# Stepwise substitutions in a minibinder for 7,8-dihydroneopterin aldolase

The target was 7,8-dihydroneopterin aldolase from Bacteroidota.

Target sequence: MRFREGFFLFLAMINIALQGAEFFAYHGFYPEEQKIGCRFLVDVNVGFVPPGDLLEDNLSKTVDYERVYIITCEEMKQPRKLIETVGQAIIDRIKKKYPFVESIEVTIKKLTPPLSGKVAHSAVIINYKKS

Starting binder sequence: QETPEQIAAKKELEELIKSPEFQEVAPEEMKKGFSGALELLKQGKNSPIVYQMYRNLLEEFERLAAQ

Co-folded model of the target and the binder:
Amino acid sequence: MRFREGFFLFLAMINIALQGAEFFAYHGFYPEEQKIGCRFLVDVNVGFVPPGDLLEDNLSKTVDYERVYIITCEEMKQPRKLIETVGQAIIDRIKKKYPFVESIEVTIKKLTPPLSGKVAHSAVIINYKKS
Amino acid sequence: QETPEQIAAKKELEELIKSPEFQEVAPEEMKKGFSGALELLKQGKNSPIVYQMYRNLLEEFERLAAQ
Repeated sequence: MRFREGFFLFLAMINIALQGAEFFAYHGFYPEEQKIGCRFLVDVNVGFVPPGDLLEDNLSKTVDYERVYIITCEEMKQPRKLIETVGQAIIDRIKKKYPFVESIEVTIKKLTPPLSGKVAHSAVIINYKKS
Repeated sequence: QETPEQIAAKKELEELIKSPEFQEVAPEEMKKGFSGALELLKQGKNSPIVYQMYRNLLEEFERLAAQ
């Protein structure tokens, strides 16, 4: 190779993002929540240094946001008591599919949560960092 | 145990679920949610959480139906 580590193009960090994915789902600690359901918004941000040259235009060298969306959909269909469990499951599956990723941030917002006061949403934010 | 408001809500929910507009407009997951609310109310599980979530579903359905 004519270029080695330290060449800026090969060290660029890339973020692939899924923003504002909407779901109607049944996650919740209370049994009533799991029976009735509510709206959720999910953001997923995936950071990586490409394992190869992006100028090769090769899908196997990047993170496919359509695949991230499919993982998210599947986990949102599995009712959990804790939203944290959902977020961790999404992270674990992205790590398994794309072992080269450096970071993953998952934000899951529960809209109009059943609290005693008026709250627009509650949120769980889970971060994974490699190393 | 049941208040007049609770009895009225249960009847209103039954009528809503049967309505043709609801069956045509509501997404399948929303239909499950409304049916779940009705089931809980019929079992006497009428906590404030059930009514709050029922109202939230109603608002979302009305938003969809107005499109």

All structures and binding outcomes here are predictions drawn from modelled interfaces, not measurements.

## 1. Q6D

The interaction between the target and the Q6D variant was predicted to benefit, making it the current lead. Binder position 6, in helix 1, made no steady target contact as either glutamine or aspartate, so the contacts do not explain the gain.

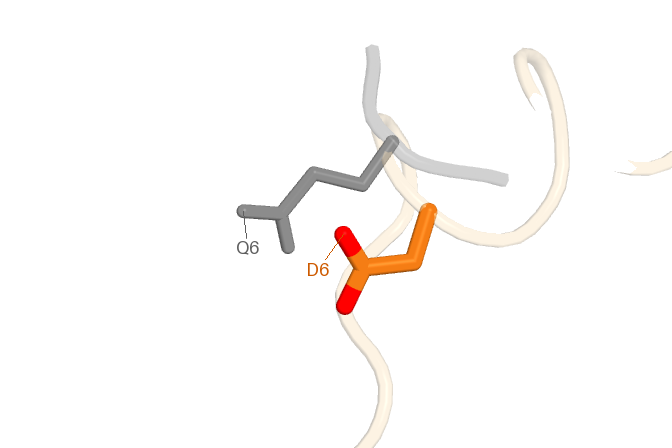
Close-up of Q6D, with the old side chain gray and the new one orange; target residues, blue in other close-ups, are too distant to appear. Throughout, dashed lines are the polar contacts of just the one model drawn; the text goes by what most predictions agree on, which may be fewer bonds.

## 2. K32R/I49R

Predicted binding by the K32R/I49R variant resembled that of the current lead, which was kept. In binder helix 3, Arg32 lay against target Tyr26 as lysine had. In helix 4, Ile49 had touched only target Tyr30, whereas Arg49 also reached Pro114 and formed a salt bridge with Glu32. Binder Met53 gained contact with target Pro114, while binder Glu39 lost its packing against target Lys35. The added contacts brought no net advantage.

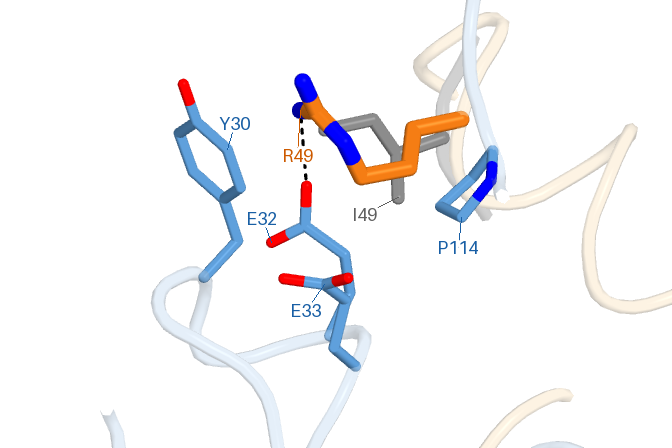
Close-up of I49R with target Tyr30, Glu32, Glu33 and Pro114.

## 3. R63L

The sequence containing R63L was predicted to bind about as tightly as the current lead and was set aside. Binder Arg63, in helix 4, had sat near the like charge of target Arg39, while leucine made no steady contact. Any repulsion between these flexible side chains probably cost little.

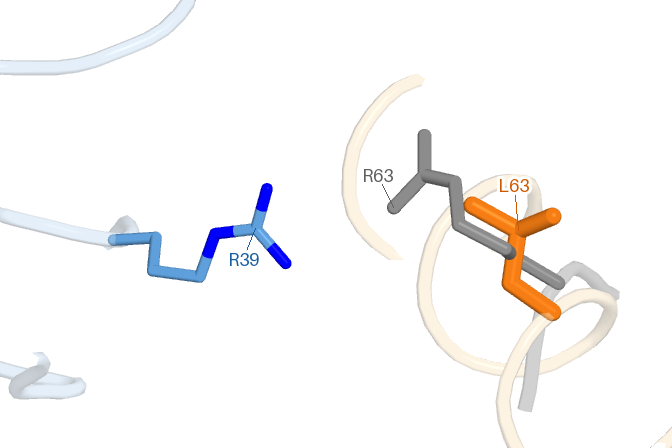
Close-up of R63L with target Arg39.

## 4. E29Q

Under E29Q, the modelled interaction was essentially unaffected, and the current lead stood. Like binder Glu29 in helix 3, glutamine rested against target Phe24 and made a backbone hydrogen bond to Tyr26. The negative charge therefore seemed dispensable.

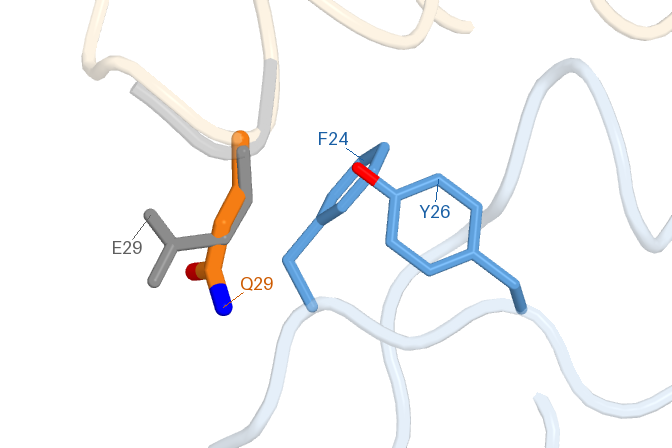
Close-up of E29Q with target Phe24 and Tyr26.

## 5. G36A

The G36A variant lost predicted strength against the current lead and was dropped. Binder Gly36, in helix 3, had only grazed target Lys35 and Ile36, and alanine pressed against both. However, binder Glu39 and Leu40 lost their contacts with target Lys35, including the Glu39 salt bridge, and binder Lys45 came near its like charge. Even one added methyl group apparently disturbed this close fit.

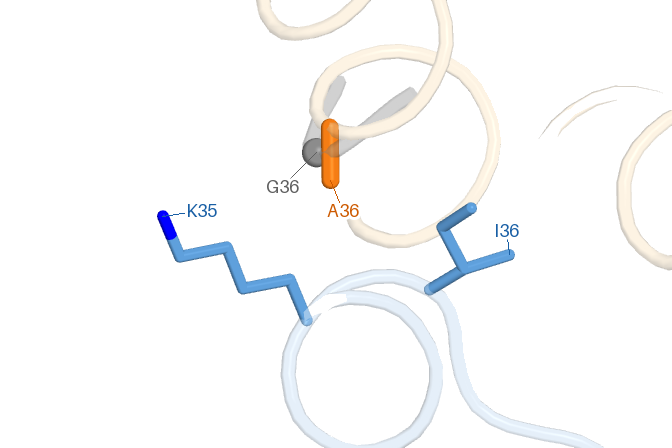
Close-up of G36A with target Lys35 and Ile36.

## 6. M30F/I49K

The interaction with the M30F/I49K variant was predicted to suffer, so neither substitution was kept. Binder Met30, in helix 3, had brushed target Phe24, but phenylalanine made no steady contact. Binder Lys49 retained target Tyr30, added Glu32 and Pro114, and hydrogen-bonded to the Pro114 backbone. The bulky ring may have fitted poorly, although the two effects could not be separated.

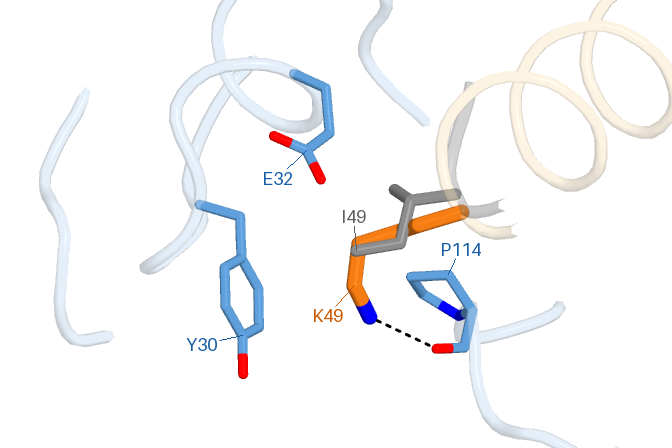
Close-up of I49K with target Tyr30, Glu32 and Pro114.

## 7. S47T/I49E

Predicted binding by the S47T/I49E variant trailed far behind that of the current lead, and it was discarded. In a binder loop, Thr47 lost serine's faint contact with target Glu32. Binder Glu49 left target Tyr30 and merely skimmed Pro114, while neighbouring contacts rearranged. A carboxylate near target Glu32 and Glu33 was plausibly repelled, though the threonine may have contributed.

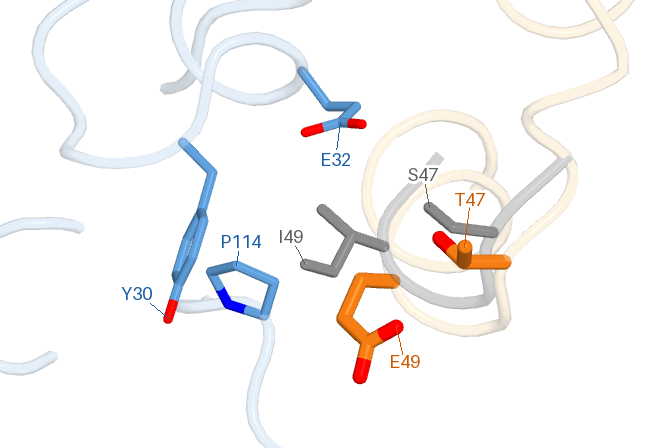
Close-up of S47T/I49E with target Tyr30, Glu32 and Pro114.

## 8. E29A/L40I

The sequence containing E29A/L40I was expected to bind more loosely and was not pursued. Binder Ala29 kept the contacts with target Phe24 and Tyr26. Binder Ile40, also in helix 3, met target Glu32, Lys35 and Ile36 just as leucine had. The retained contacts left the decline unexplained, though the smaller alanine or the beta-branched isoleucine might have fitted less snugly.

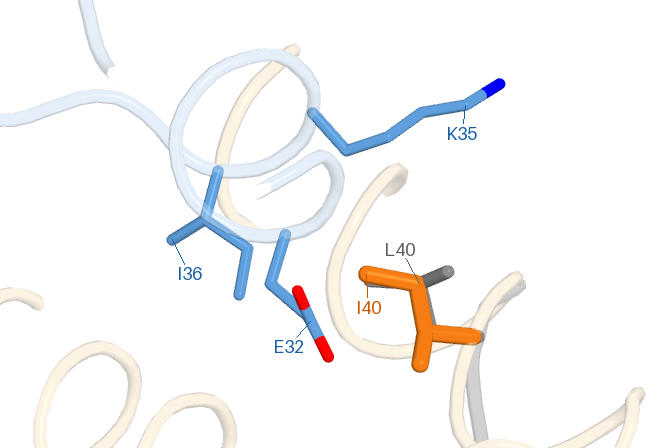
Close-up of L40I with target Glu32, Lys35 and Ile36.

## 9. E39D/S47A

Under E39D/S47A, the predicted interaction was about the same, leaving the current lead in place. Binder Asp39, in helix 3, preserved the salt bridge to target Lys35 without glutamate's additional packing. Binder Ala47 lost the light touch on target Glu32, while binder Ile49 reached that residue and Pro114. A shorter acid seemed sufficient to pair with the lysine.

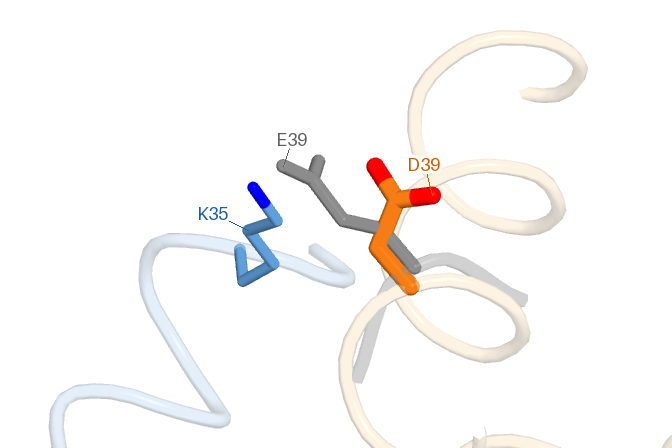
Close-up of E39D with target Lys35.

## 10. S47F/V50Y

The S47F/V50Y variant lost a great deal of predicted strength and was dropped. Binder Val50, in helix 4, had rested against target Glu32, with binder Ser47 just within reach of it. The new complex could not be modelled with confidence, so its contacts were unknown. One or both aromatic rings may have overfilled the space.

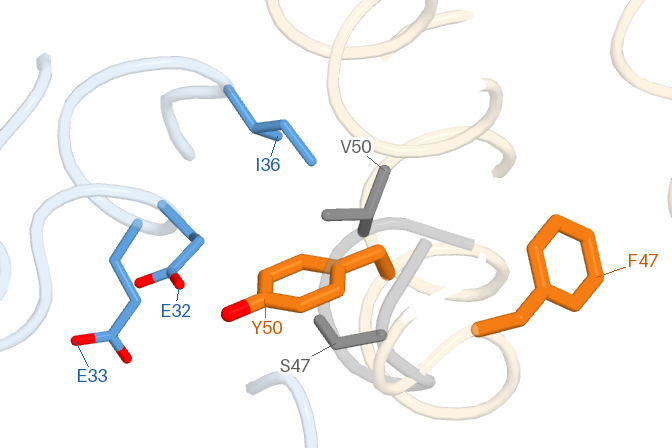
Close-up of S47F/V50Y with target Glu32, Glu33 and Ile36.

## 11. E29Y

The interaction with the E29Y variant was predicted to be largely unaffected, and the current lead remained. Binder Tyr29 kept the contacts with target Phe24 and Tyr26 and added a hydrogen bond to Arg39. Binder Glu60, in helix 4, stopped packing against that arginine, so one contact may simply have offset another.

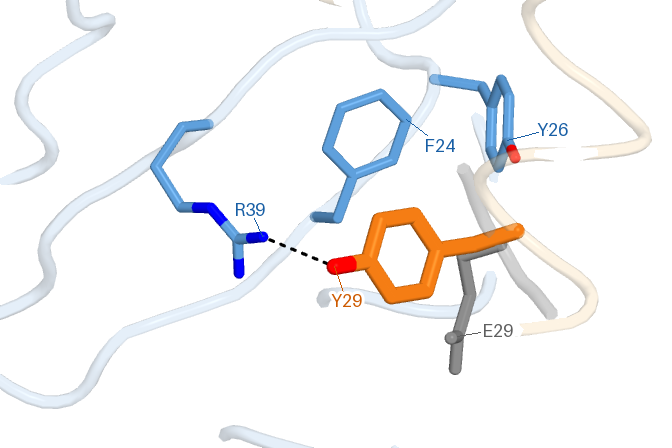
Close-up of E29Y with target Phe24, Tyr26 and Arg39.

## 12. G36P/I49M

Predicted binding by the G36P/I49M variant fell far short of the current lead's, and it was discarded. No reliable bound arrangement emerged to show what replaced the binder's contacts at Gly36 and Ile49. Proline was the likelier cause, since it disrupts helical hydrogen bonding and even alanine had been unfavourable there. This variant said little about methionine itself.

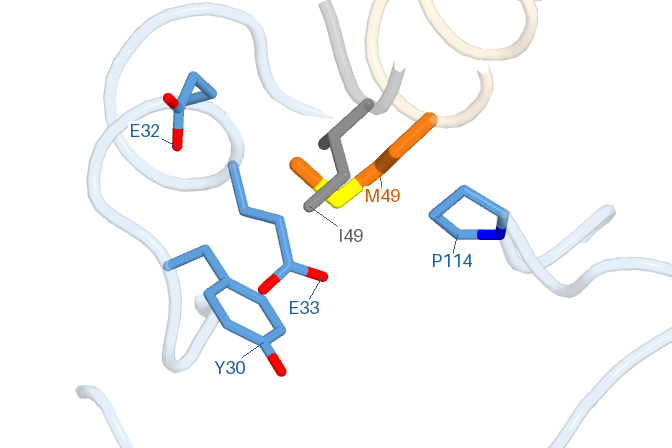
Close-up of I49M with target Tyr30, Glu32, Glu33 and Pro114.

## 13. E29V

The sequence containing E29V was predicted to bind more loosely and was set aside. Binder Val29 retained both the contact with target Phe24 and the backbone hydrogen bond to Tyr26, so no lost contact explained the result. Since glutamine and tyrosine had been tolerated, valine's short, beta-branched shape may have suited this helical position poorly.

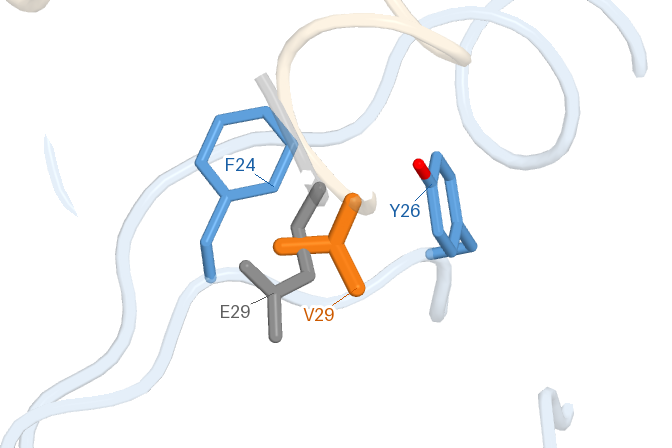
Close-up of E29V with target Phe24 and Tyr26.

## 14. M30V/I49R

Under M30V/I49R, interaction with the target was predicted to be favoured, and this variant became the current lead, retaining Q6D. Binder Val30 settled against target Phe24, which methionine had only brushed. Binder Arg49 again spanned target Tyr30, Glu32 and Pro114, with a salt bridge to Glu32. Elsewhere, binder Met53 reached target Pro114, and binder Arg63 paired with target Glu22 and lay against Arg39.

Because I49R had given no gain alongside K32R, the valine may have made the difference, but neither substitution was tested alone.

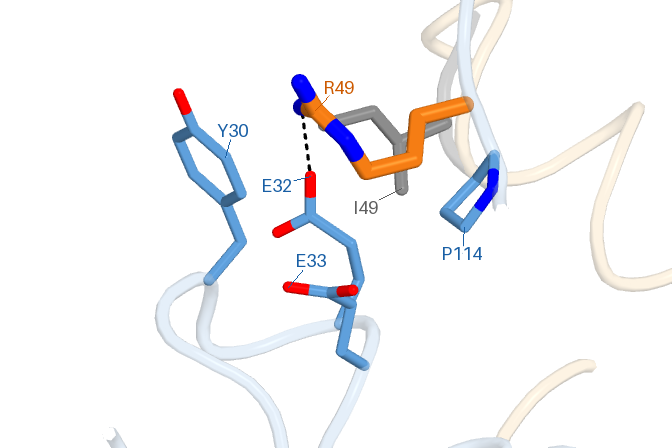
Close-up of I49R with target Tyr30, Glu32, Glu33 and Pro114.

## 15. L40A

The L40A variant lost predicted strength against the current lead and was not kept. Binder Leu40 had covered target Glu32, Lys35 and Ile36, whereas alanine only grazed Glu32. Binder Arg49 also lost its salt bridge to target Glu32 and shifted to Glu33. Leucine's bulk probably both buried this patch and supported the neighbouring charge pair.

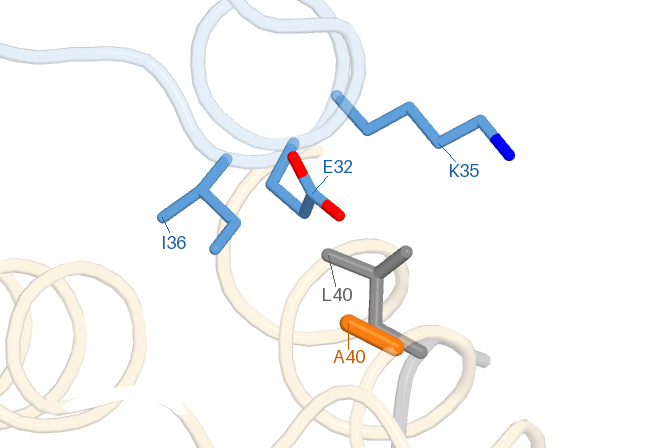
Close-up of L40A with target Glu32, Lys35 and Ile36.

## 16. E29D/M53Q

The interaction with the E29D/M53Q variant was predicted to suffer greatly, so the current lead stood. Binder Asp29 kept glutamate's contacts. Binder Met53, in helix 4, had touched target Glu33, Ile36, Gly37 and Pro114, but glutamine retained only the first two. Binder Gln52 also lost a hydrogen bond to the backbone of target Leu115. A polar amide probably filled this site poorly, although a cost from the shorter aspartate could not be excluded.

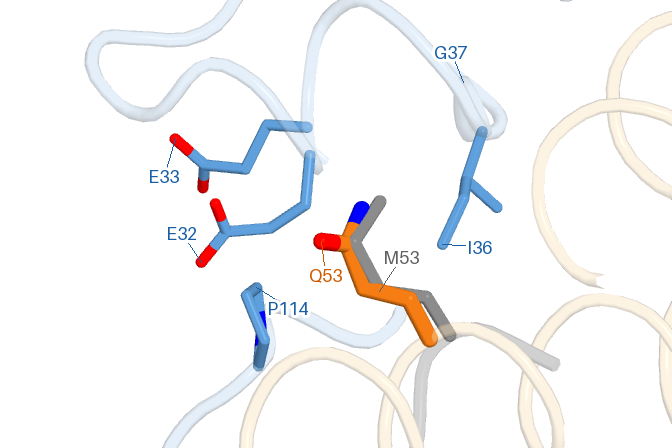
Close-up of M53Q with target Glu32, Glu33, Ile36, Gly37 and Pro114.

## 17. R49M/E60L

Predicted binding by the R49M/E60L variant surpassed that of the current lead, and both substitutions were kept. Binder Met49 preserved the contacts with target Tyr30, Glu32 and Pro114 without the salt bridge. Binder Leu60 exchanged glutamate's salt bridge to target Arg39 for packing against Arg39 and Phe24, while binder Arg63 lost its pairing with target Glu22. Nonpolar burial apparently outweighed these charge pairs, though the share owed to each substitution was unknown.

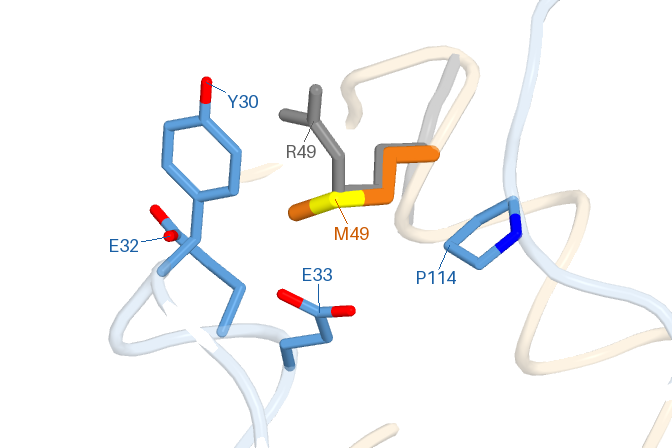
Close-up of R49M with target Tyr30, Glu32, Glu33 and Pro114.

## The final design and what the target wants

The best design carried Q6D, M30V, I49M and E60L. It was predicted to bind far better than the starting design, with a confidently modelled interface.

Final binder sequence: QETPEDIAAKKELEELIKSPEFQEVAPEEVKKGFSGALELLKQGKNSPMVYQMYRNLLELFERLAAQ

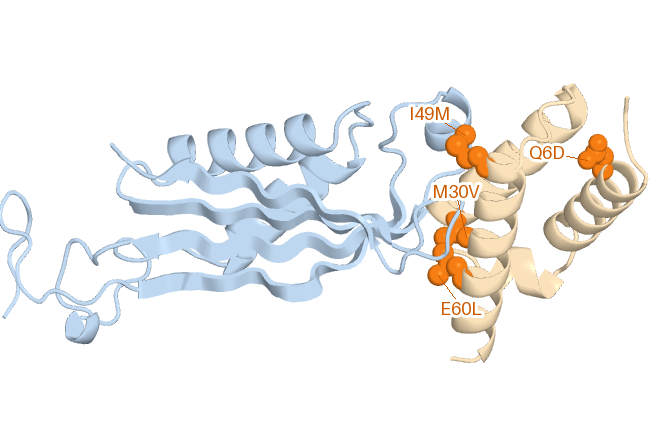
The final complex, with the target pale blue, the binder pale orange and side chains that differ from the start as orange spheres.

The predictions favoured nonpolar coverage by binder helices 3 and 4. Binder Val30, Leu57 and Leu60 gathered around target Phe24, while binder Ala37, Leu40, Met53 and Leu57 surrounded target Ile36. At binder position 49, a long, flexible side chain could span target Tyr30, Glu32 and Pro114.

Polar contacts completed the modelled interface: an acid at binder position 39 for target Lys35, a backbone hydrogen bond between binder position 29 and target Tyr26, and hydrogen bonds from binder Asn56 to target Thr112, though Asn56 was never varied. Position 29 accepted glutamate, glutamine or tyrosine, and extra salt bridges did not reliably help.

The predictions argued for keeping binder Gly36 and Leu40 and avoiding valine at 29. Less certainly, because these came in pairs, they disfavoured phenylalanine at 30, aromatic bulk at 47 and 50, an acid at 49 and a polar replacement for Met53.